# A nanobody interface on a HicB-like antitoxin

The target was a bacterial protein containing a HicB-like antitoxin domain. The site combined a helical face with a neighbouring loop and strand, and the binder was a 118-residue nanobody.

Target sequence: MAAKKIATQRYNIIYRPEPEGGFTVLVPSLPGCITWGKTLPEAKKMAIEAIRLYIETLQEAGEAAPQDAEVLASSVDVPVVSNKNNRKPALSHA

Starting nanobody: QVQLQESGGGLVQAGGSLRLSCAASGTTFRIYLMGWYRQAPGKERELVAGIFIGGGAVYADSVKSRFTISRDNAKNTVYLQMNSLKPEDTAVYYCAAATERRFSLAYWGQGTQVTVSS

Co-folded model of the target and the binder:
């Protein structure tokens, strides 16, 4: 009787530090896969377990796991009006 | 300790609809995954549908397009809308849950019977 094979798949994760402490982990390619850890090593451990259960649940349902695409990350600076009424930003012309 | 309370089962004619509910209580941890499994007489228990804390849903092929799972995170409650029911959907339906600190389906309800007559 042959043993079951486990395919290893890579998933990108994003850590978000929380104001109250700890790190939320988001998995962009797995909608709804969210977890948290007190430290970065704990958050990574929790993410691995959350991702594993996510994938196992997909497999049990007969679905293929989403493939994690190569991710390019970037940042943009967005000018916003700095006042207490943000519903109507001030209009001005030089 | 997480407790799961199911409701909404019953007898319905083929082509009809039922809505199952499952409320989770007894924990301060968020529920990472809630789902429905079913077991018909003489068969193994099988996944019907699951929904993750962030809203991603999965469905067994046999129920896709006919069943819809949803959850209310504020109430820790999951719902299964079952439309176009068939006699082969007859089973005991179990709610199951995994918390975000223990990533296994360790918590199960007692089950609710769904019977679809032809």
């Amino acid at each position: 009787m042959a043993a079951k094979k486990i395919a290893t798949q890579r998933y990108n994760i994003i850590y978000r530090p929380e104001p109250e402490g700890g790190f939320t982990v988001l998995v962009p390619s797995l909608p709804g896969c969210i977890t948290w850890g007190k430290t970065l090593p704990e958050a990574k451990k929790m993410a691995i377990e959350a991702i594993r259960l996510y994938i196992e649940t997909l497999q049990e349902a007969g679905e293929a796991a989403p493939q994690d695409a190569e991710v390019l990350a970037s940042s943009v600076d967005v000018p916003v009006v700095s006042n207490k009424n943000n519903r109507k930003p001030a209009l001005s012309h030089a | 300790q997480v407790q799961l309370q199911e409701s909404g089962g019953g007898l319905v004619q083929a082509g009809g609809s039922l809505r199952l509910s499952c409320a989770a209580s007894g924990t301060t941890f968020r529920i990472y995954l809630m789902g429905w499994y079913r077991q018909a007489p003489g068969k193994e228990r099988e996944l019907v549908a699951g929904i993750f804390i962030g809203g991603g849903a999965v469905y067994a092929d046999s129920v896709k397009s006919r069943f819809t799972i949803s959850r209310d995170n504020a109430k820790n409650t999951v719902y299964l809308q079952m439309n176009s029911l068939k006699p082969e959907d007859t089973a005991v339906y179990y709610c199951a849950a995994a918390t975000e600190r223990r990533f296994s389906l360790a918590y199960w309800g007692q089950g609710t019977q769904v019977t679809v007559s032809s």

All structures and outcomes here came from computational prediction, and none was tested experimentally. Residues are numbered sequentially along each chain, without an antibody numbering scheme.

The target's helix presented Met46, Ala50, Leu53, Tyr54, Thr57, Leu58 and Ala61, bordered by acidic residues, while Pro31 to Trp36 formed the loop and strand. The nanobody's three binding loops, CDR1 to CDR3, reached this surface alongside framework residues Tyr37, Leu47 and Lys64. Each trial mutated the template, meaning the best design so far, and was compared with it.

## The helical face

Trial 1 combined p.Tyr59Arg in CDR2 with p.Phe103Arg in CDR3. Tyr59 had only brushed the target's Ala61 and Glu63, whereas Phe103 had rested against its Met46, Glu49, Ala50 and Leu53. Predicted binding was sharply reduced, and the model could not place the nanobody reliably. Putting a charge on a mostly nonpolar patch was a plausible cause, but neither mutation was tested alone.

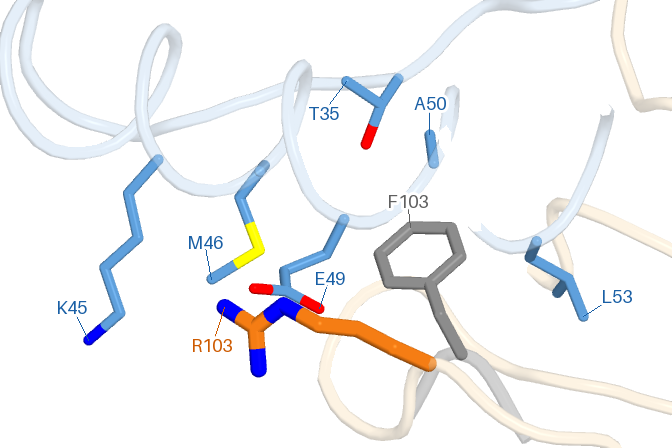
The p.Phe103Arg mutation near target Met46, Glu49, Ala50 and Leu53, with the old side chain in gray, the new one in orange and target residues in blue. The close-ups each come from a single predicted structure, whose polar contacts are dashed; a bond that most other predictions lack is treated as absent in the text.

In trial 2, p.Leu33Ser replaced a CDR1 leucine that lay against the target's Leu53 and Thr57. This was expected to hurt binding severely. No dependable pose emerged, probably because a small, polar serine could not cover the helix surface as leucine had.

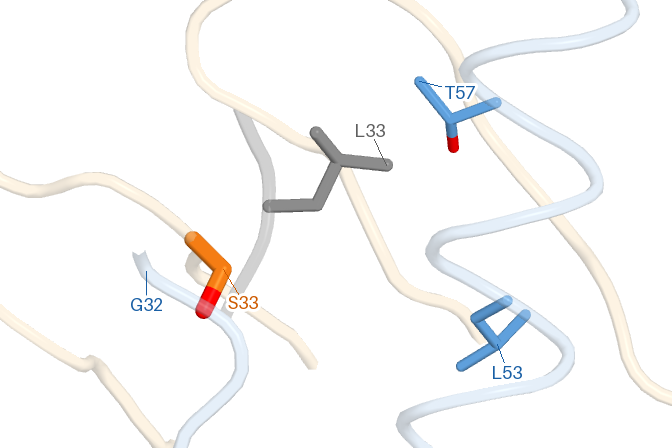
The p.Leu33Ser mutation with target Gly32, Leu53 and Thr57.

## CDR2 and the target's loop

Trial 3 introduced p.Gly54Ala where the nanobody's backbone formed a hydrogen bond with the backbone of target Gly32. Predicted binding was reduced. Alanine touched the target's Gly32 and Ile34, but the hydrogen bond was gone, suggesting that even a methyl group disturbed the close approach of the two chains.

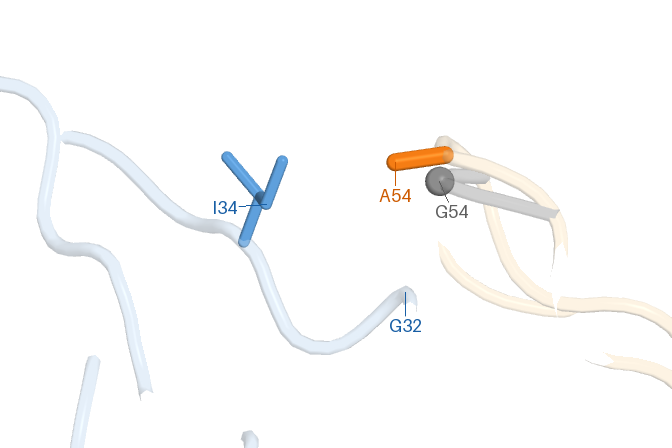
The p.Gly54Ala mutation beside target Gly32 and Ile34.

Trial 4, p.Gly55Thr, changed the next glycine, which had only grazed target Gly32. The predicted loss of binding was large, and the complex had no convincing pose. So little contact could hardly explain this; the loop may have needed a backbone conformation that glycine adopts more easily than other residues.

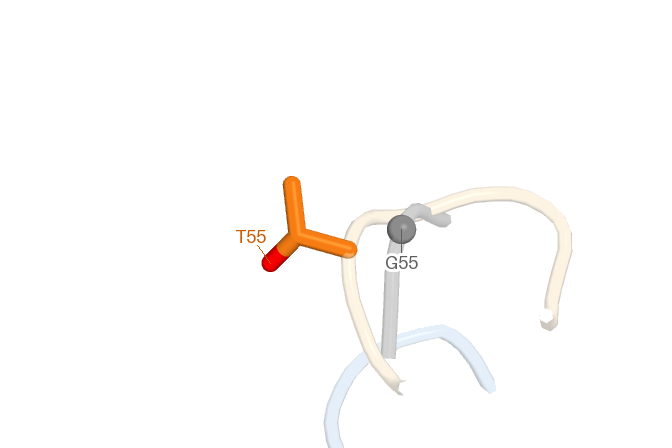
The p.Gly55Thr mutation, with no target residue near enough to draw.

Trial 5 tested p.Gly56Ala at a glycine lying lightly against the target's Pro31, Gly32 and Tyr54. Predicted binding was essentially unchanged. Alanine packed against Pro31, and the nanobody's Arg101 reached target Trp36. There seemed to be room for a side chain here, though a methyl group brought no clear benefit, and the starting design remained the template.

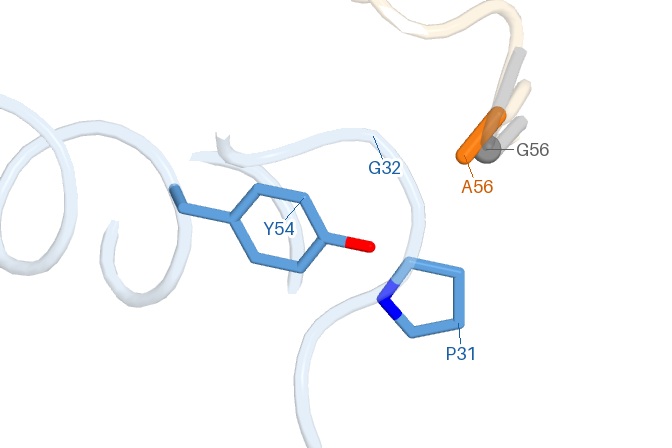
The p.Gly56Ala mutation with target Pro31, Gly32 and Tyr54.

Trial 6 paired p.Gly54Ser, at the backbone link to target Gly32, with p.Glu100Arg, at a CDR3 residue that just reached target Thr35. Together they greatly reduced predicted binding and left the pose uncertain. Serine may have disturbed the backbone link as alanine had, but its effect could not be separated from the charge reversal.

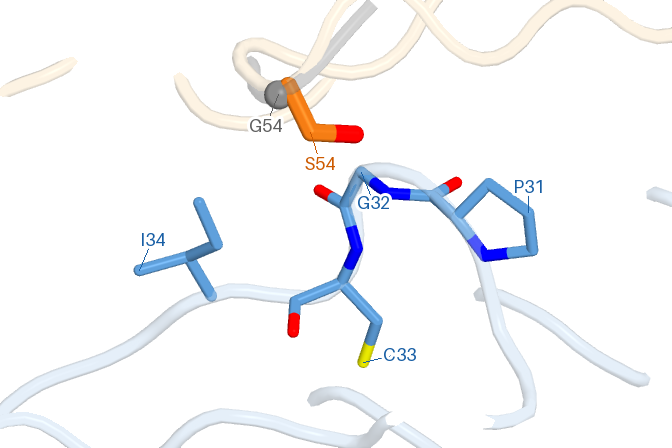
The p.Gly54Ser mutation, overlaid on the earlier design's pose, near target Pro31, Gly32, Cys33 and Ile34.

In trial 7, p.Phe52Trp accompanied p.Gly54Tyr. Phe52 had nestled against the target's Gly32, Tyr54 and Thr57, and Gly54 had supplied the backbone hydrogen bond. The pair was expected to hurt binding. Tryptophan kept all three partners and the nanobody's Val58 gained contact with target Glu63, while the new tyrosine leaned on target Ile34 without the hydrogen bond. Losing the glycine was a reasonable suspect, although this trial could not establish it.

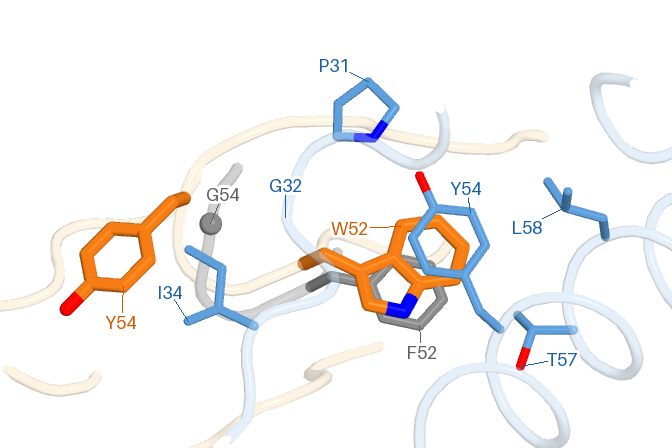
The p.Phe52Trp and p.Gly54Tyr mutations among target Gly32, Ile34, Tyr54 and Thr57.

Trial 8 placed p.Gly56Asn at the glycine that skimmed the target's Pro31, Gly32 and Tyr54. Predicted binding was improved, and this design became the template. Asparagine packed against Pro31 and formed a hydrogen bond with Tyr54, while the nanobody's Phe103 picked up target Thr35. Since alanine had also reached Pro31 without helping, the amide's hydrogen bond was the likelier source of the gain.

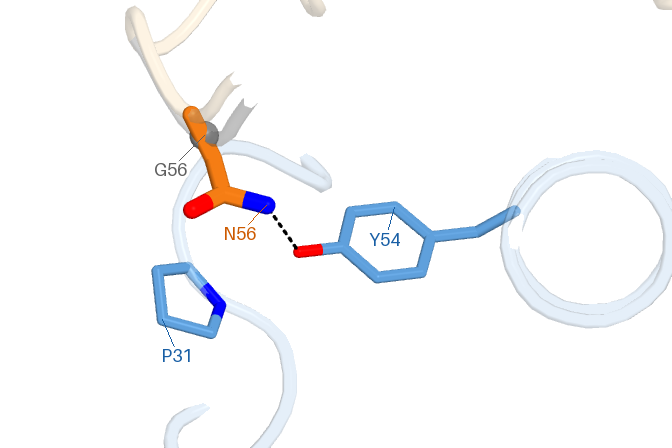
The p.Gly56Asn mutation beside target Pro31 and Tyr54.

Trial 9 made p.Gly55Pro at the glycine with only a glancing contact to target Gly32. A large drop in binding was predicted. Proline made no lasting contact, and the neighbouring Gly54 lost its backbone hydrogen bond, although the nanobody's Ile53 met target Ile34 and its Asn56 bonded to the backbone of target Pro31. Like threonine, proline restricts the backbone, so both results suggested that glycine allowed the loop its proper shape.

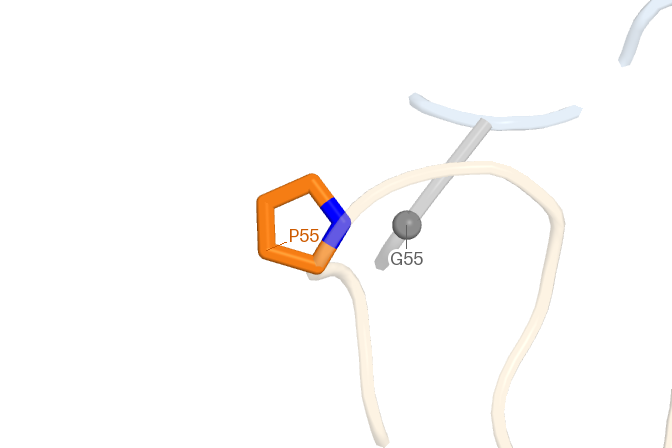
The p.Gly55Pro mutation, with no target residue within drawing range.

## Side chains along the helix

Trial 10, p.Phe52Tyr, added a hydroxyl to the ring lying against the target's Gly32, Tyr54 and Thr57. Predicted binding fell steeply. The ring kept its partners and gained a hydrogen bond to the backbone of target Tyr54, but the nanobody's Val58 lost target Ala61 and its Phe103 lost target Thr35. Accommodating the hydroxyl may have shifted the nanobody at a cost greater than the new bond repaid.

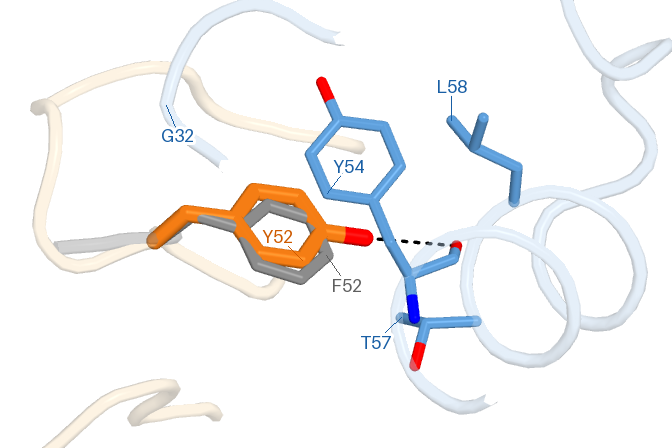
The p.Phe52Tyr mutation with target Gly32, Tyr54, Thr57 and Leu58.

Trial 11 exchanged the same ring, with the same three partners, for an aliphatic side chain through p.Phe52Leu. This was expected to hurt binding badly, and no reliable placement was found. Hydrophobicity alone appeared insufficient: the position probably needed the reach and flat face of an aromatic ring.

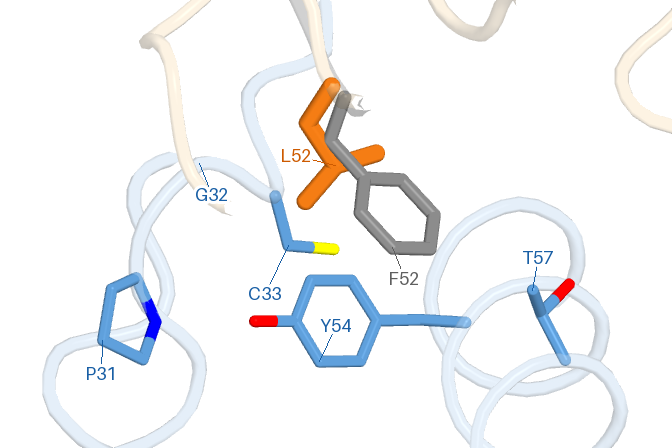
The p.Phe52Leu mutation, overlaid on the earlier design's pose, near target Gly32, Tyr54 and Thr57.

In trial 12, p.Leu105Trp enlarged a CDR3 residue that had no consistent contact with the target. The mutation was expected to help binding and was carried into the template. Tryptophan made only light contact with the target's Leu53, Thr57 and Glu60. It may have covered the edge of the helix or steadied CDR3, but these contacts did not fully explain the gain.

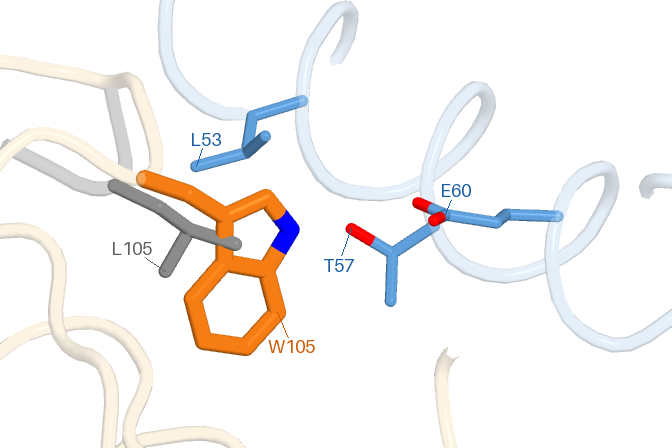
The p.Leu105Trp mutation near target Leu53, Thr57 and Glu60.

Trial 13 applied p.Val58Lys to a CDR2 valine seated against the target's Leu58 and Ala61. Predicted binding was greatly reduced. Lysine retained Leu58 and formed a salt bridge with target Glu63, but lost Ala61. The nanobody's Gly54 also lost its backbone bond, and its Phe103 lost both target Thr35 and a backbone hydrogen bond to target Arg52. The long, charged side chain apparently unsettled packing across the interface.

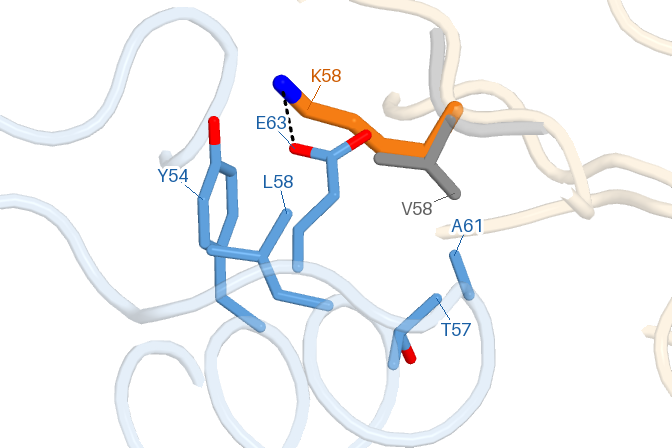
The p.Val58Lys mutation with target Leu58, Ala61 and Glu63.

Trial 14 took p.Phe52Trp alone, replacing the ring that contacted the target's Gly32, Tyr54 and Thr57. It left predicted binding about the same, and the template was kept. Tryptophan preserved those contacts, and the nanobody's Trp105 gained a hydrogen bond to target Thr57, perhaps offsetting the loss of the bonds from Gly54 to target Gly32 and from Phe103 to target Arg52. Although the template had since changed, this tolerance pointed to p.Gly54Tyr as the likelier liability in trial 7.

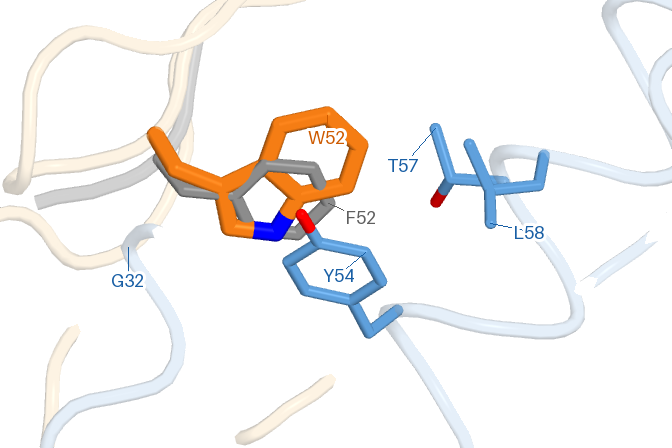
The p.Phe52Trp mutation among target Gly32, Tyr54, Thr57 and Leu58.

## Where the target's loop meets its helix

Trial 15 put p.Gly54Asn at the backbone link to target Gly32. The model predicted reduced binding. Asparagine touched Gly32 without preserving the hydrogen bond; the nanobody's Phe52 lost target Gly32 and Thr57, and its Asn56 lost target Pro31. The added side chain seemed to push CDR2 away from its seat.

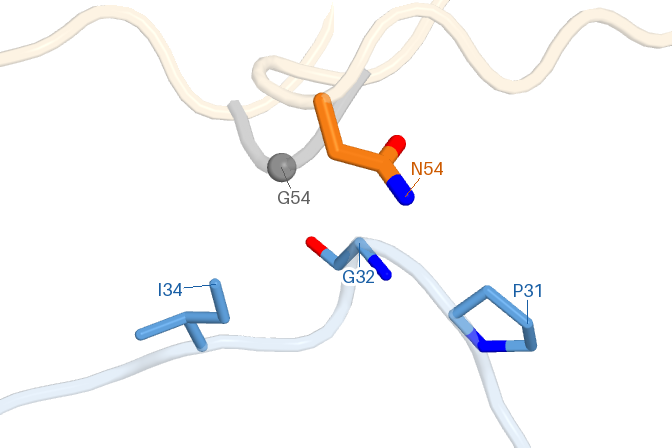
The p.Gly54Asn mutation beside target Pro31, Gly32 and Ile34.

Trial 16 joined two CDR1 mutations, p.Phe29Ser and p.Tyr32Phe. Phe29 had no stable target contact, while Tyr32 packed against the target's Cys33, Ala50 and Leu53 and donated a hydrogen bond to the Ala50 backbone. Predicted binding was improved, and both mutations entered the template. Ser29 stayed off the target, and Phe32 kept the packing without the hydrogen bond. The nanobody's Ile53 gained target Ile34, and its Glu100 packed against and bonded to target Thr35, while Phe52 lost target Gly32 and Phe103 lost Thr35. Removing the hydroxyl may have let the nanobody settle toward the strand, but a reshaping of CDR1 by Ser29 was also possible.

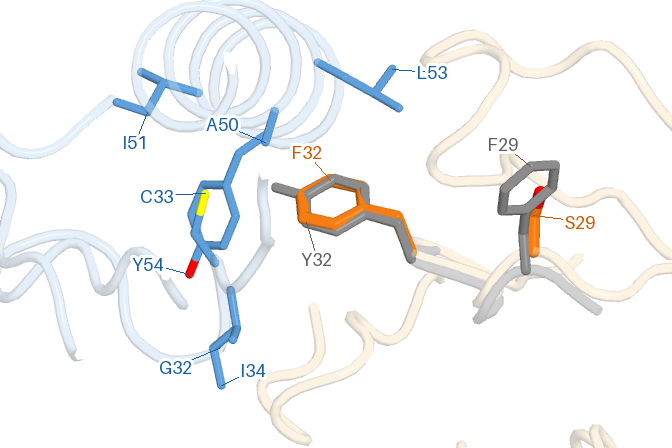
The p.Tyr32Phe and p.Phe29Ser mutations, with target Cys33, Ile34, Ala50 and Leu53.

Trial 17, p.Phe32Ile, replaced the ring spanning the target's Cys33, Ala50 and Leu53. It was expected to hurt binding. Isoleucine reached only Leu53, and the nanobody's Ile53 lost target Ile34, though Phe52 regained target Gly32. The shorter, branched side chain probably could not bridge loop and helix as either aromatic residue had.

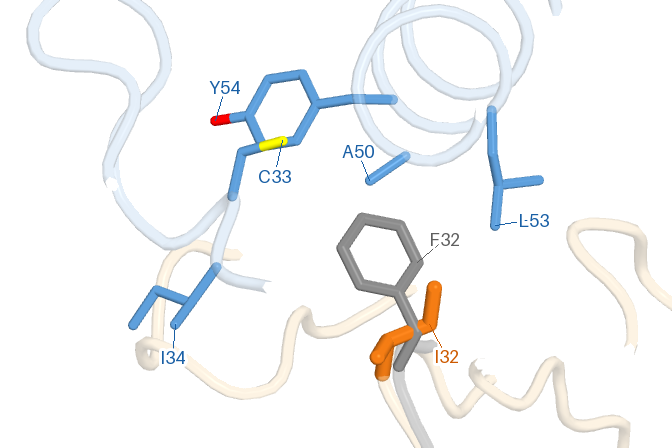
The p.Phe32Ile mutation near target Cys33, Ala50 and Leu53.

Trial 18 introduced p.Gly54Leu at the glycine bonded to target Gly32. Predicted binding was reduced. Leucine packed against the target's Gly32 and Ile34 without the backbone bond. The nanobody's Asn56 gained a bond to the target's Pro31 backbone and Phe103 regained target Thr35, but Ile53 lost Ile34 and Glu100 lost Thr35. As with the other replacements here, side-chain contact seemed a poor substitute for glycine's close fit.

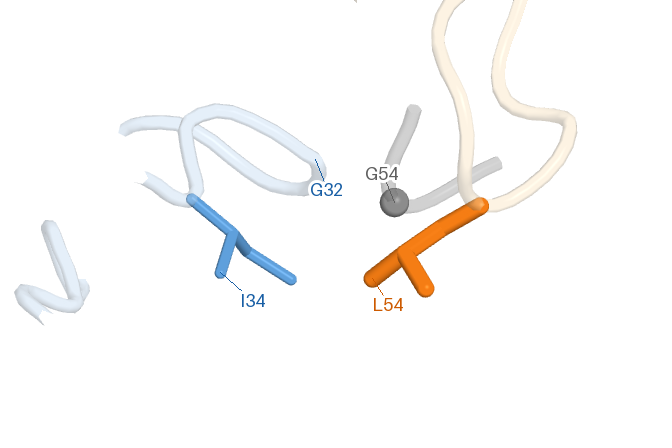
The p.Gly54Leu mutation beside target Gly32 and Ile34.

## The assembled interface

The best design came from trial 16 and carried p.Phe29Ser, p.Tyr32Phe, p.Gly56Asn and p.Leu105Trp. Its predicted binding was greatly improved over the start, and its interface was modelled with confidence.

Final nanobody: QVQLQESGGGLVQAGGSLRLSCAASGTTSRIFLMGWYRQAPGKERELVAGIFIGGNAVYADSVKSRFTISRDNAKNTVYLQMNSLKPEDTAVYYCAAATERRFSWAYWGQGTQVTVSS

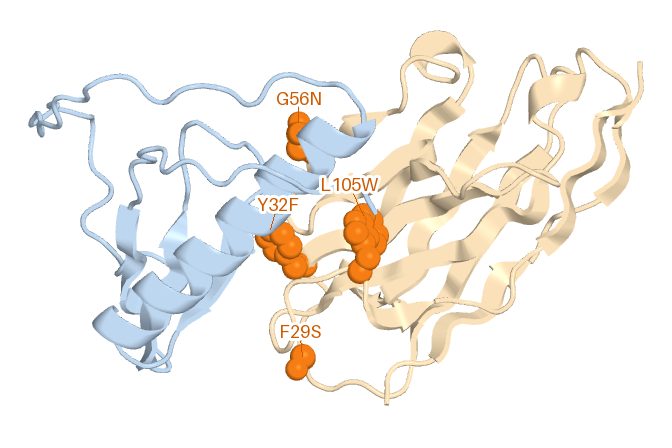
The whole final complex, with the target in pale blue, the nanobody in pale orange and side chains that differ from the start as orange spheres.

The predictions favored nonpolar cover along the target's helix: an aromatic ring at nanobody position 32 against Cys33, Ala50 and Leu53, leucine at 33 against Leu53 and Thr57, phenylalanine or tryptophan at 52 against Tyr54 and Thr57, and valine at 58 against Leu58 and Ala61. Tryptophan was preferred to leucine at 105. The nanobody's Phe103 covered the target's Met46 to Leu53 patch, though it was never changed alone. Framework Tyr37, Leu47 and Lys64 met the target's Glu60, Ala61 and Glu63 and went untested.

At the target's loop and strand, the predictions favored glycines at nanobody positions 54 and 55, allowing backbone pairing with target Gly32, and asparagine at 56 to bond with target Tyr54. The nanobody's Ile53 and Glu100 added contacts to target Ile34 and Thr35. The predictions argued against replacing either glycine, shrinking the hydrophobic side chains at 32, 33 or 52, and adding a hydroxyl at 52 or a lysine at 58, where a new polar bond came at the expense of the surrounding fit.